Tuning a nanobody against a Natrinema HalOD1 domain

The surface this nanobody covers is made of short helical stretches, their adjoining loops and an exposed beta strand. It belongs to a HalOD1 output domain-containing protein from Natrinema. All structures here are computed, and effects on binding are judged from those models rather than measured.

Target sequence: MTKNENGRIHRFDSIADETPTEAVIRSHASLRDKQPIDLSPLADAIPCNALNALVNTGDEVTVTFTYEGTQTTVHGDGEIVIHEPA

Starting nanobody: QVQLVESGGGLVQAGGSLRLSCAASGRTSSINIIGWFRQAPGKEREIVGAIFLRYDVFYYADSVRGRVTISRDYAQNTVYLQMNSLKPEDTAVYYCAADVSDDDDFANIRGGYDYWGQGTQVTVSS

Residues are numbered sequentially along each chain, with no antibody numbering scheme. In the starting model, binder F58 and Y60 form backbone hydrogen bonds with target T64 and T62. Binder F52 and Y59 in CDR2, with F106 and I109 in CDR3, gather around target L54. Each mutant is compared with the parent, meaning the best design so far.

What happens when F106I replaces a CDR3 ring with a branched aliphatic side chain? Result: the mutation is predicted to be harmless, with no clear gain, so the parent stays. Isoleucine touches target A50 and L54 just as phenylalanine does, and binder Y55 picks up target A45. This nonpolar patch apparently does not require an aromatic partner.

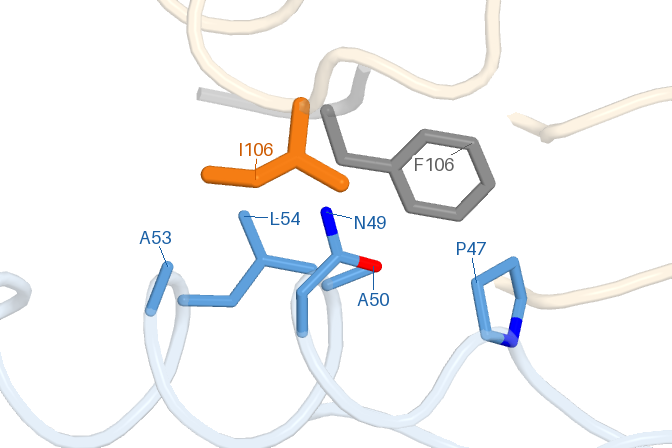
F106I near target A50 and L54, with the old side chain in gray, the new one in orange and target residues in blue. The close-ups each come from a single predicted structure, whose polar contacts are dashed; the text follows the consensus of the predictions, so the two can differ.

How does Y55W, a larger aromatic in CDR2, compare? Result: it outperforms the parent in silico and is carried forward. Tyrosine rests only on target P47, whereas tryptophan extends across A45, I46 and P47. The broader indole ring probably covers more of this nonpolar stretch.

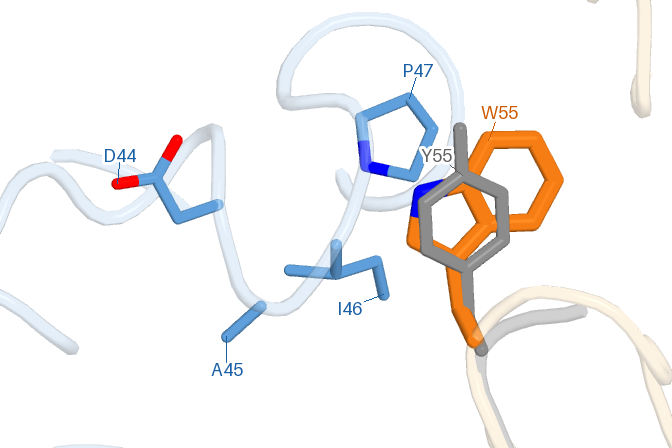
Y55W beside target A45, I46 and P47.

What does F58A do to the CDR2 strand that runs alongside the target? Result: the mutant underperforms in silico. Alanine keeps the backbone hydrogen bond to target T64 but gives up the ring's contact with it. A hydrogen bond that the parent makes from binder R110 to target T57 also disappears. The backbone link alone seems insufficient.

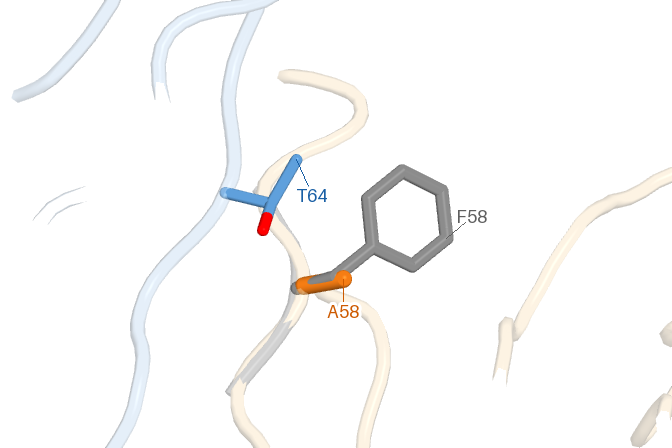
F58A opposite target T64.

How does the next position in CDR2 respond to Y59Q? Result: the change is predicted to be harmful. Tyrosine lies against target L54 and V61, while glutamine meets V63 instead. Binder F52 also loses target L54, binder Y60 loses its packing with target T62, and binder R65 loses a salt bridge to target D77. A flexible amide is probably a poor filler among these hydrophobic residues.

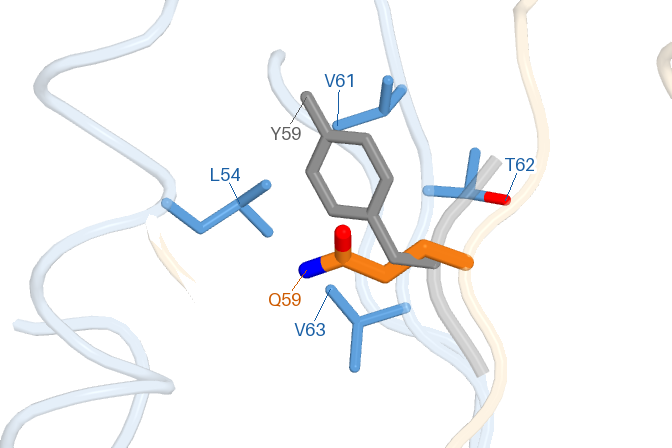
Y59Q among target L54, V61 and V63.

And if Y59R puts a positive charge there? Result: it underperforms by a wide margin in silico. The complex can no longer be modelled reliably, so arginine's contacts are unknown. Burying a charge where tyrosine meets target L54 and V61 would plausibly be costly.

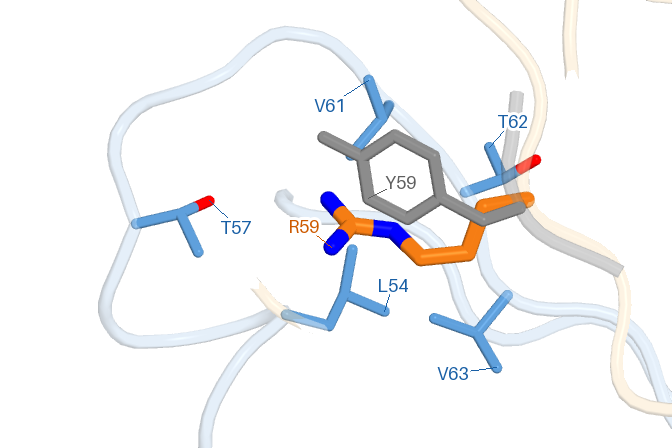
Y59R near target L54, T57 and V61.

What comes of W55F, which trades indole for a phenyl ring? Result: the prediction is harmful. Phenylalanine retains target P47 but lets go of A45 and I46, much like the original tyrosine. Binder Y60's packing with target T62 and binder R110's bond to target T57 go too. Aromatic character evidently needs to come with enough reach.

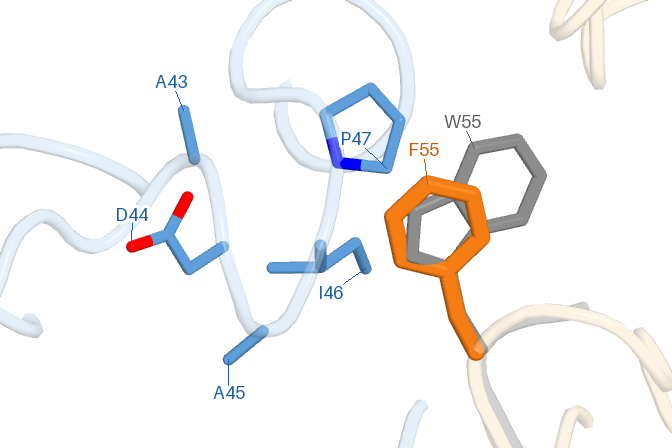
W55F beside target A45, I46 and P47.

What is the effect of adding a hydroxyl in CDR2 through F52Y? Result: this mutant underperforms the parent in silico. Both rings touch target L54, and the only contact lost is binder R110's bond to target T57. The hydroxyl finds no partner on the target and may add unwelcome bulk or polarity.

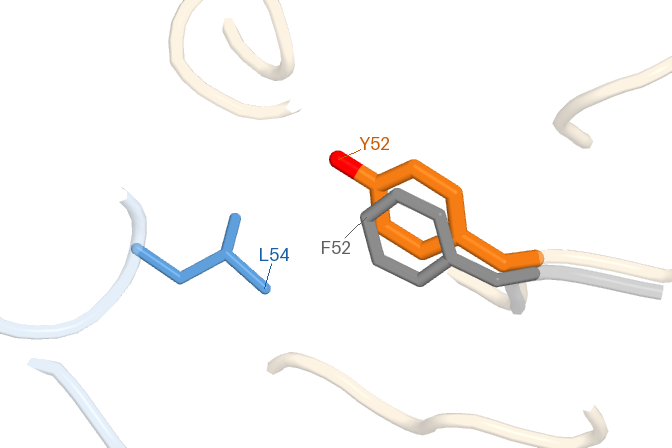
F52Y next to target L54.

How does F58V, a beta-branched substitution, fare? Result: it comes out level in silico, and the parent is kept. Like alanine, valine holds the backbone bond to target T64 without the ring's contact, so that contact looks dispensable. Binder Y59 gains a hydrogen bond to target T57, while binder Y60, D62 and R65 shed contacts. Valine's liking for beta strands may be what separates it from alanine.

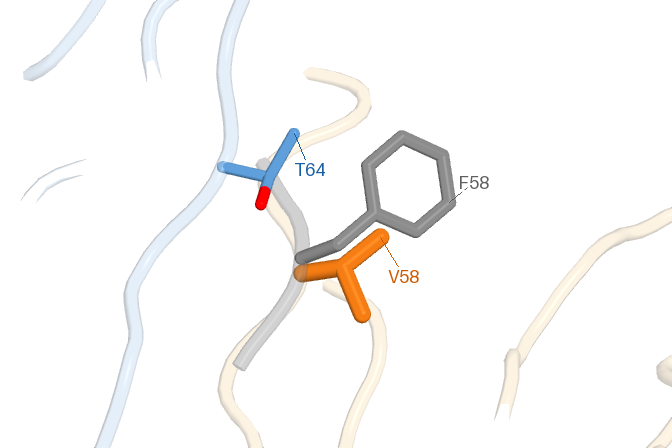
F58V opposite target T64.

What follows when V57H brings an imidazole into CDR2? Result: the mutation is predicted to be severely harmful. Valine sits against target I46, but with histidine no dependable binding arrangement emerges. A larger, more polar side chain may not fit this hydrophobic spot.

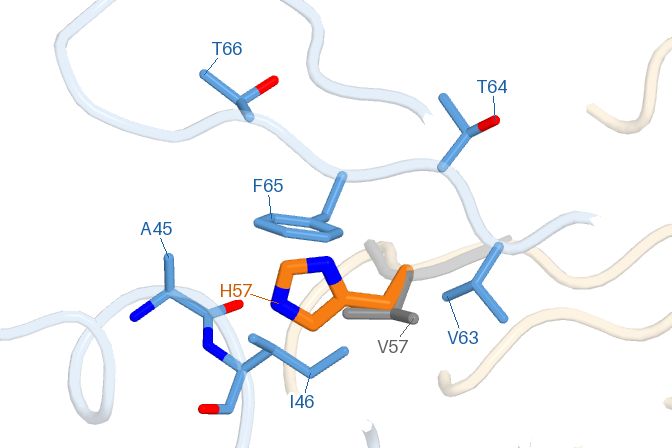
V57H, laid onto the earlier design's pose, near target I46, V63 and F65.

Does it matter if I109L swaps one isomer for another in CDR3? Result: the leucine mutant underperforms in silico. Either residue reaches target L54, though binder R110's bond to target T57 is lost. Branching could affect how the loop sits, but the contacts offer no firm explanation.

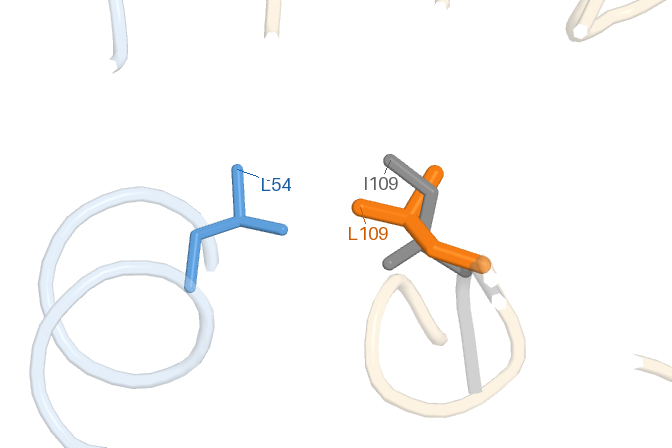
I109L next to target L54.

What about F58K, a positive charge on the pairing strand? Result: lysine is predicted to be harmful. The backbone bond to target T64 survives, the ring's contact goes, and no salt bridge appears. Lysine favors strands less than phenylalanine or valine does, which may contribute.

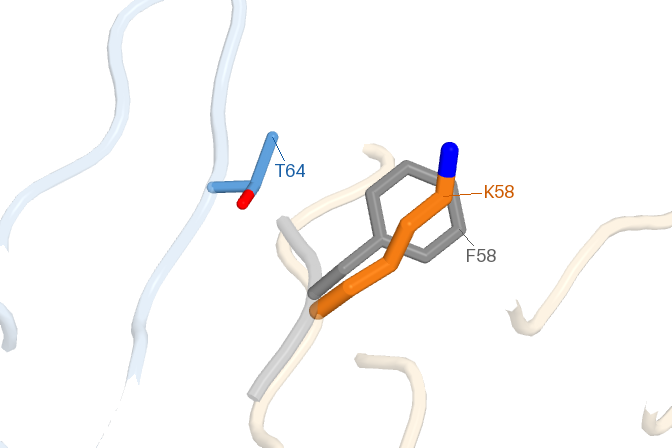
F58K opposite target T64.

How does F52L, exchanging a ring for an aliphatic chain, affect the design? Result: it is predicted to be helpful and becomes the new parent. Leucine still touches target L54. Binder Y59 gains a hydrogen bond to target T57, and binder R110 shifts its bond to the T57 backbone, while binder Y60's packing with target T62 and binder R65's salt bridge to target D77 lapse. The slimmer side chain may let its neighbors settle more comfortably.

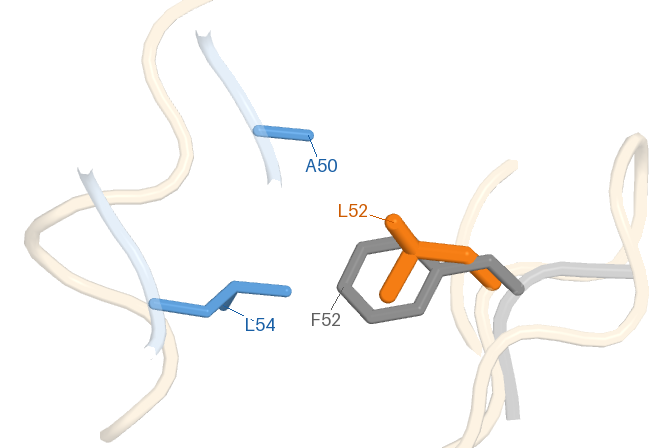
F52L near target A50 and L54.

What happens when D104Y replaces a CDR3 acid with an aromatic? Result: the mutant outperforms its parent in silico and is kept. Aspartate takes part in a backbone hydrogen bond with target N49, yet tyrosine has no persistent contact with the target. Binder W55 regains target A45, a contact that comes and goes between models. Removing a negative charge near an acidic protein might help, but the contacts leave the gain largely unexplained.

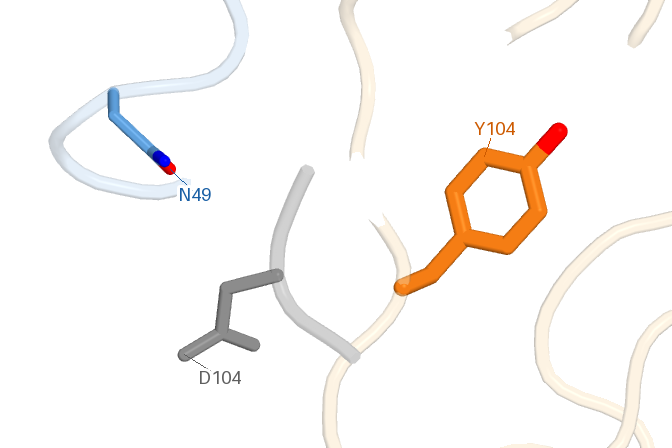
D104Y near target N49.

What does shortening a CDR2 side chain with L52V do? Result: a large harmful effect is predicted. Valine no longer holds target L54, and binder Y59 loses its bond to target T57. Added framework contacts from binder Y60, D62 and R65 do not compensate. Position 52 seems to need enough length to reach L54, with leucine fitting better than either ring.

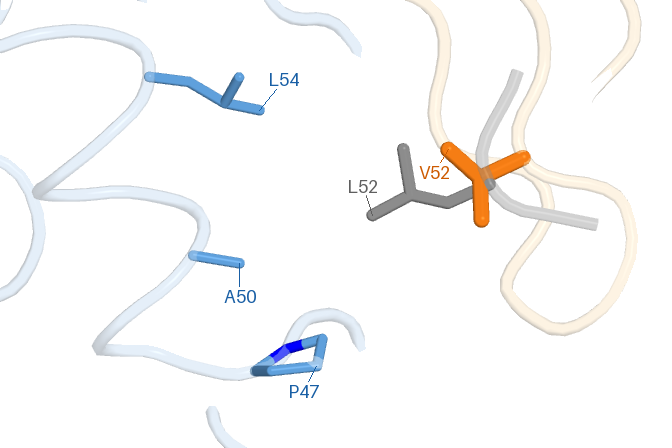
L52V near target P47, A50 and L54.

How does a negative charge on the strand, F58E, compare? Result: it underperforms in silico. Glutamate preserves the backbone bond to target T64 and loses the ring's contact. Since alanine and both charges do worse while valine holds level, a hydrophobic, strand-favoring residue is the likely preference.

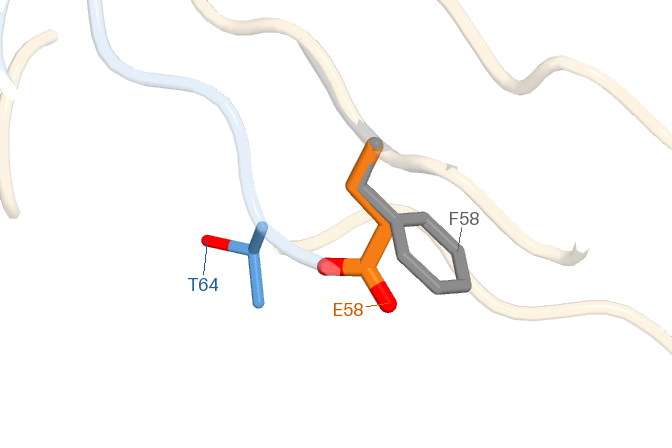
F58E opposite target T64.

What if W55E places that acid in the CDR2 loop instead? Result: the mutation is predicted to be harmful. Glutamate touches target P47 but not A45, and binder L52 slips off target L54, although binder R110 now leans on target T57. A carboxylate probably makes a poor cover for a patch that suits a broad ring.

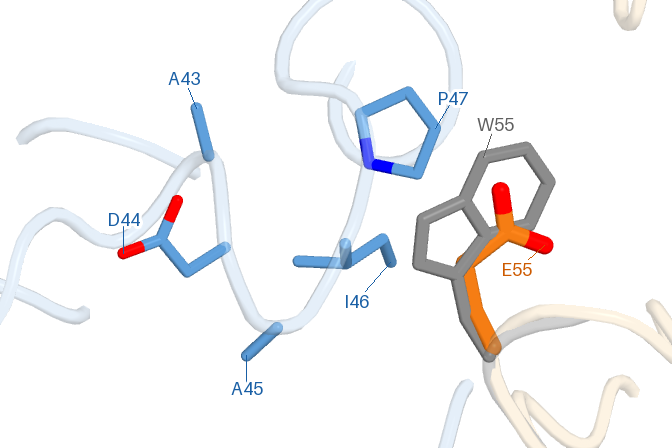
W55E beside target D44, A45 and P47.

What is the outcome of removing a hydroxyl with Y59F? Result: the change is predicted to be neutral, so tyrosine stays. Phenylalanine keeps target L54 and V61 but loses both the contact and the hydrogen bond with T57. Meanwhile binder R110 gains a bond to target T57, and binder D62 a backbone bond to target E60. Set beside glutamine and arginine, this suggests that the ring matters more than its hydroxyl.

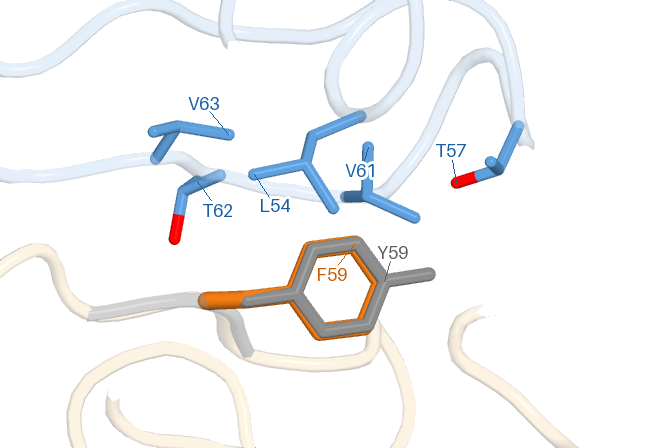
Y59F among target L54, T57 and V61.

How does W55M, with a flexible nonpolar chain, perform? Result: it underperforms drastically in silico. The parent's contacts with target A45 and P47 give way to a complex too uncertain to interpret. Hydrophobicity alone appears inadequate, though why methionine does even worse than glutamate is unclear.

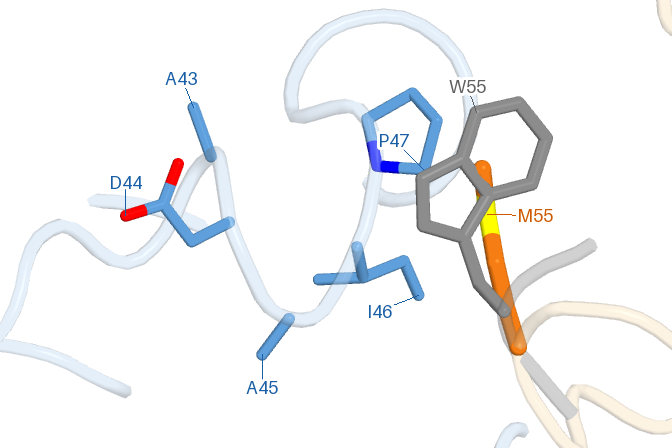
W55M beside target A45, I46 and P47.

What does F106S, a small polar residue in CDR3, bring about? Result: it is predicted to be strongly harmful. Serine leaves target A50 and L54 and touches T57 instead. Binder L52 loses target L54 and binder Y59 its bond to target T57, despite new framework contacts from binder D62 and R65. Given that isoleucine is tolerated, nonpolar bulk here probably holds the cluster together.

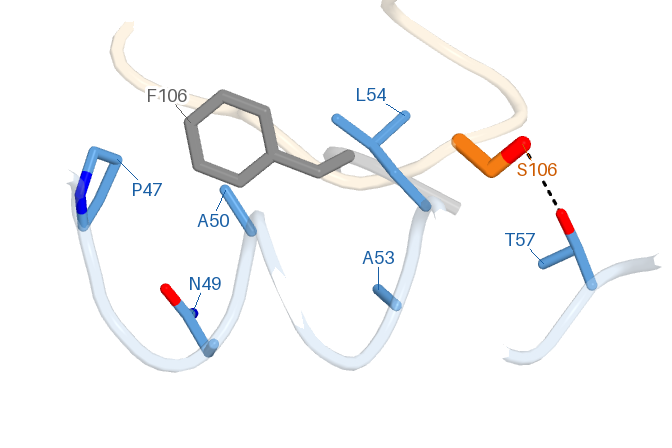
F106S near target A50, L54 and T57.

The best design overall is F52L/Y55W/D104Y. It far outperforms the starting nanobody in silico, and its interface is predicted with confidence.

Final sequence: QVQLVESGGGLVQAGGSLRLSCAASGRTSSINIIGWFRQAPGKEREIVGAILLRWDVFYYADSVRGRVTISRDYAQNTVYLQMNSLKPEDTAVYYCAADVSDDYDFANIRGGYDYWGQGTQVTVSS

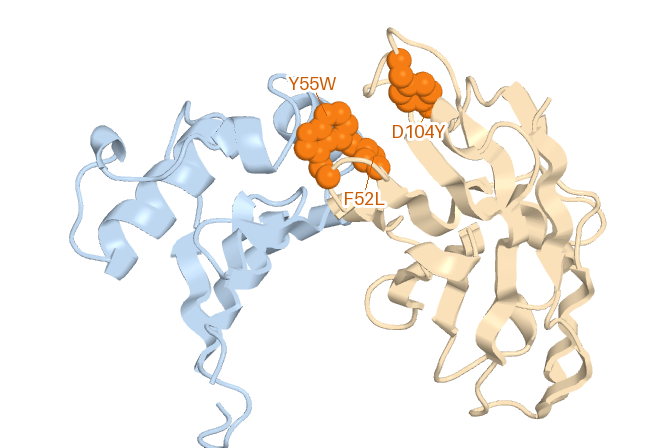
The whole final complex, with the target in pale blue, the binder in pale orange and the side chains that differ from the start as orange spheres.

Against this target, the predictions favor a well-fitted hydrophobic cluster around its L54. On the binder, that means leucine at 52, tyrosine or phenylalanine at 59, phenylalanine or isoleucine at 106, and isoleucine rather than leucine at 109. Target A45 and P47 are best covered by tryptophan at binder 55, and target I46 suits the small, nonpolar valine at 57.

The models also retain backbone pairing of binder 58 and 60 with target T64 and T62, and prefer phenylalanine or valine at 58. Tyrosine is favored over aspartate at binder 104 for uncertain reasons, while the hydrogen bond from binder Y59 to target T57 looks optional. The changes the predictions discourage are charges at binder 55, 58 or 59, polar replacements in the cluster or at 57, smaller substitutes for the tryptophan, and side chains at 52 or 106 too short to reach target L54.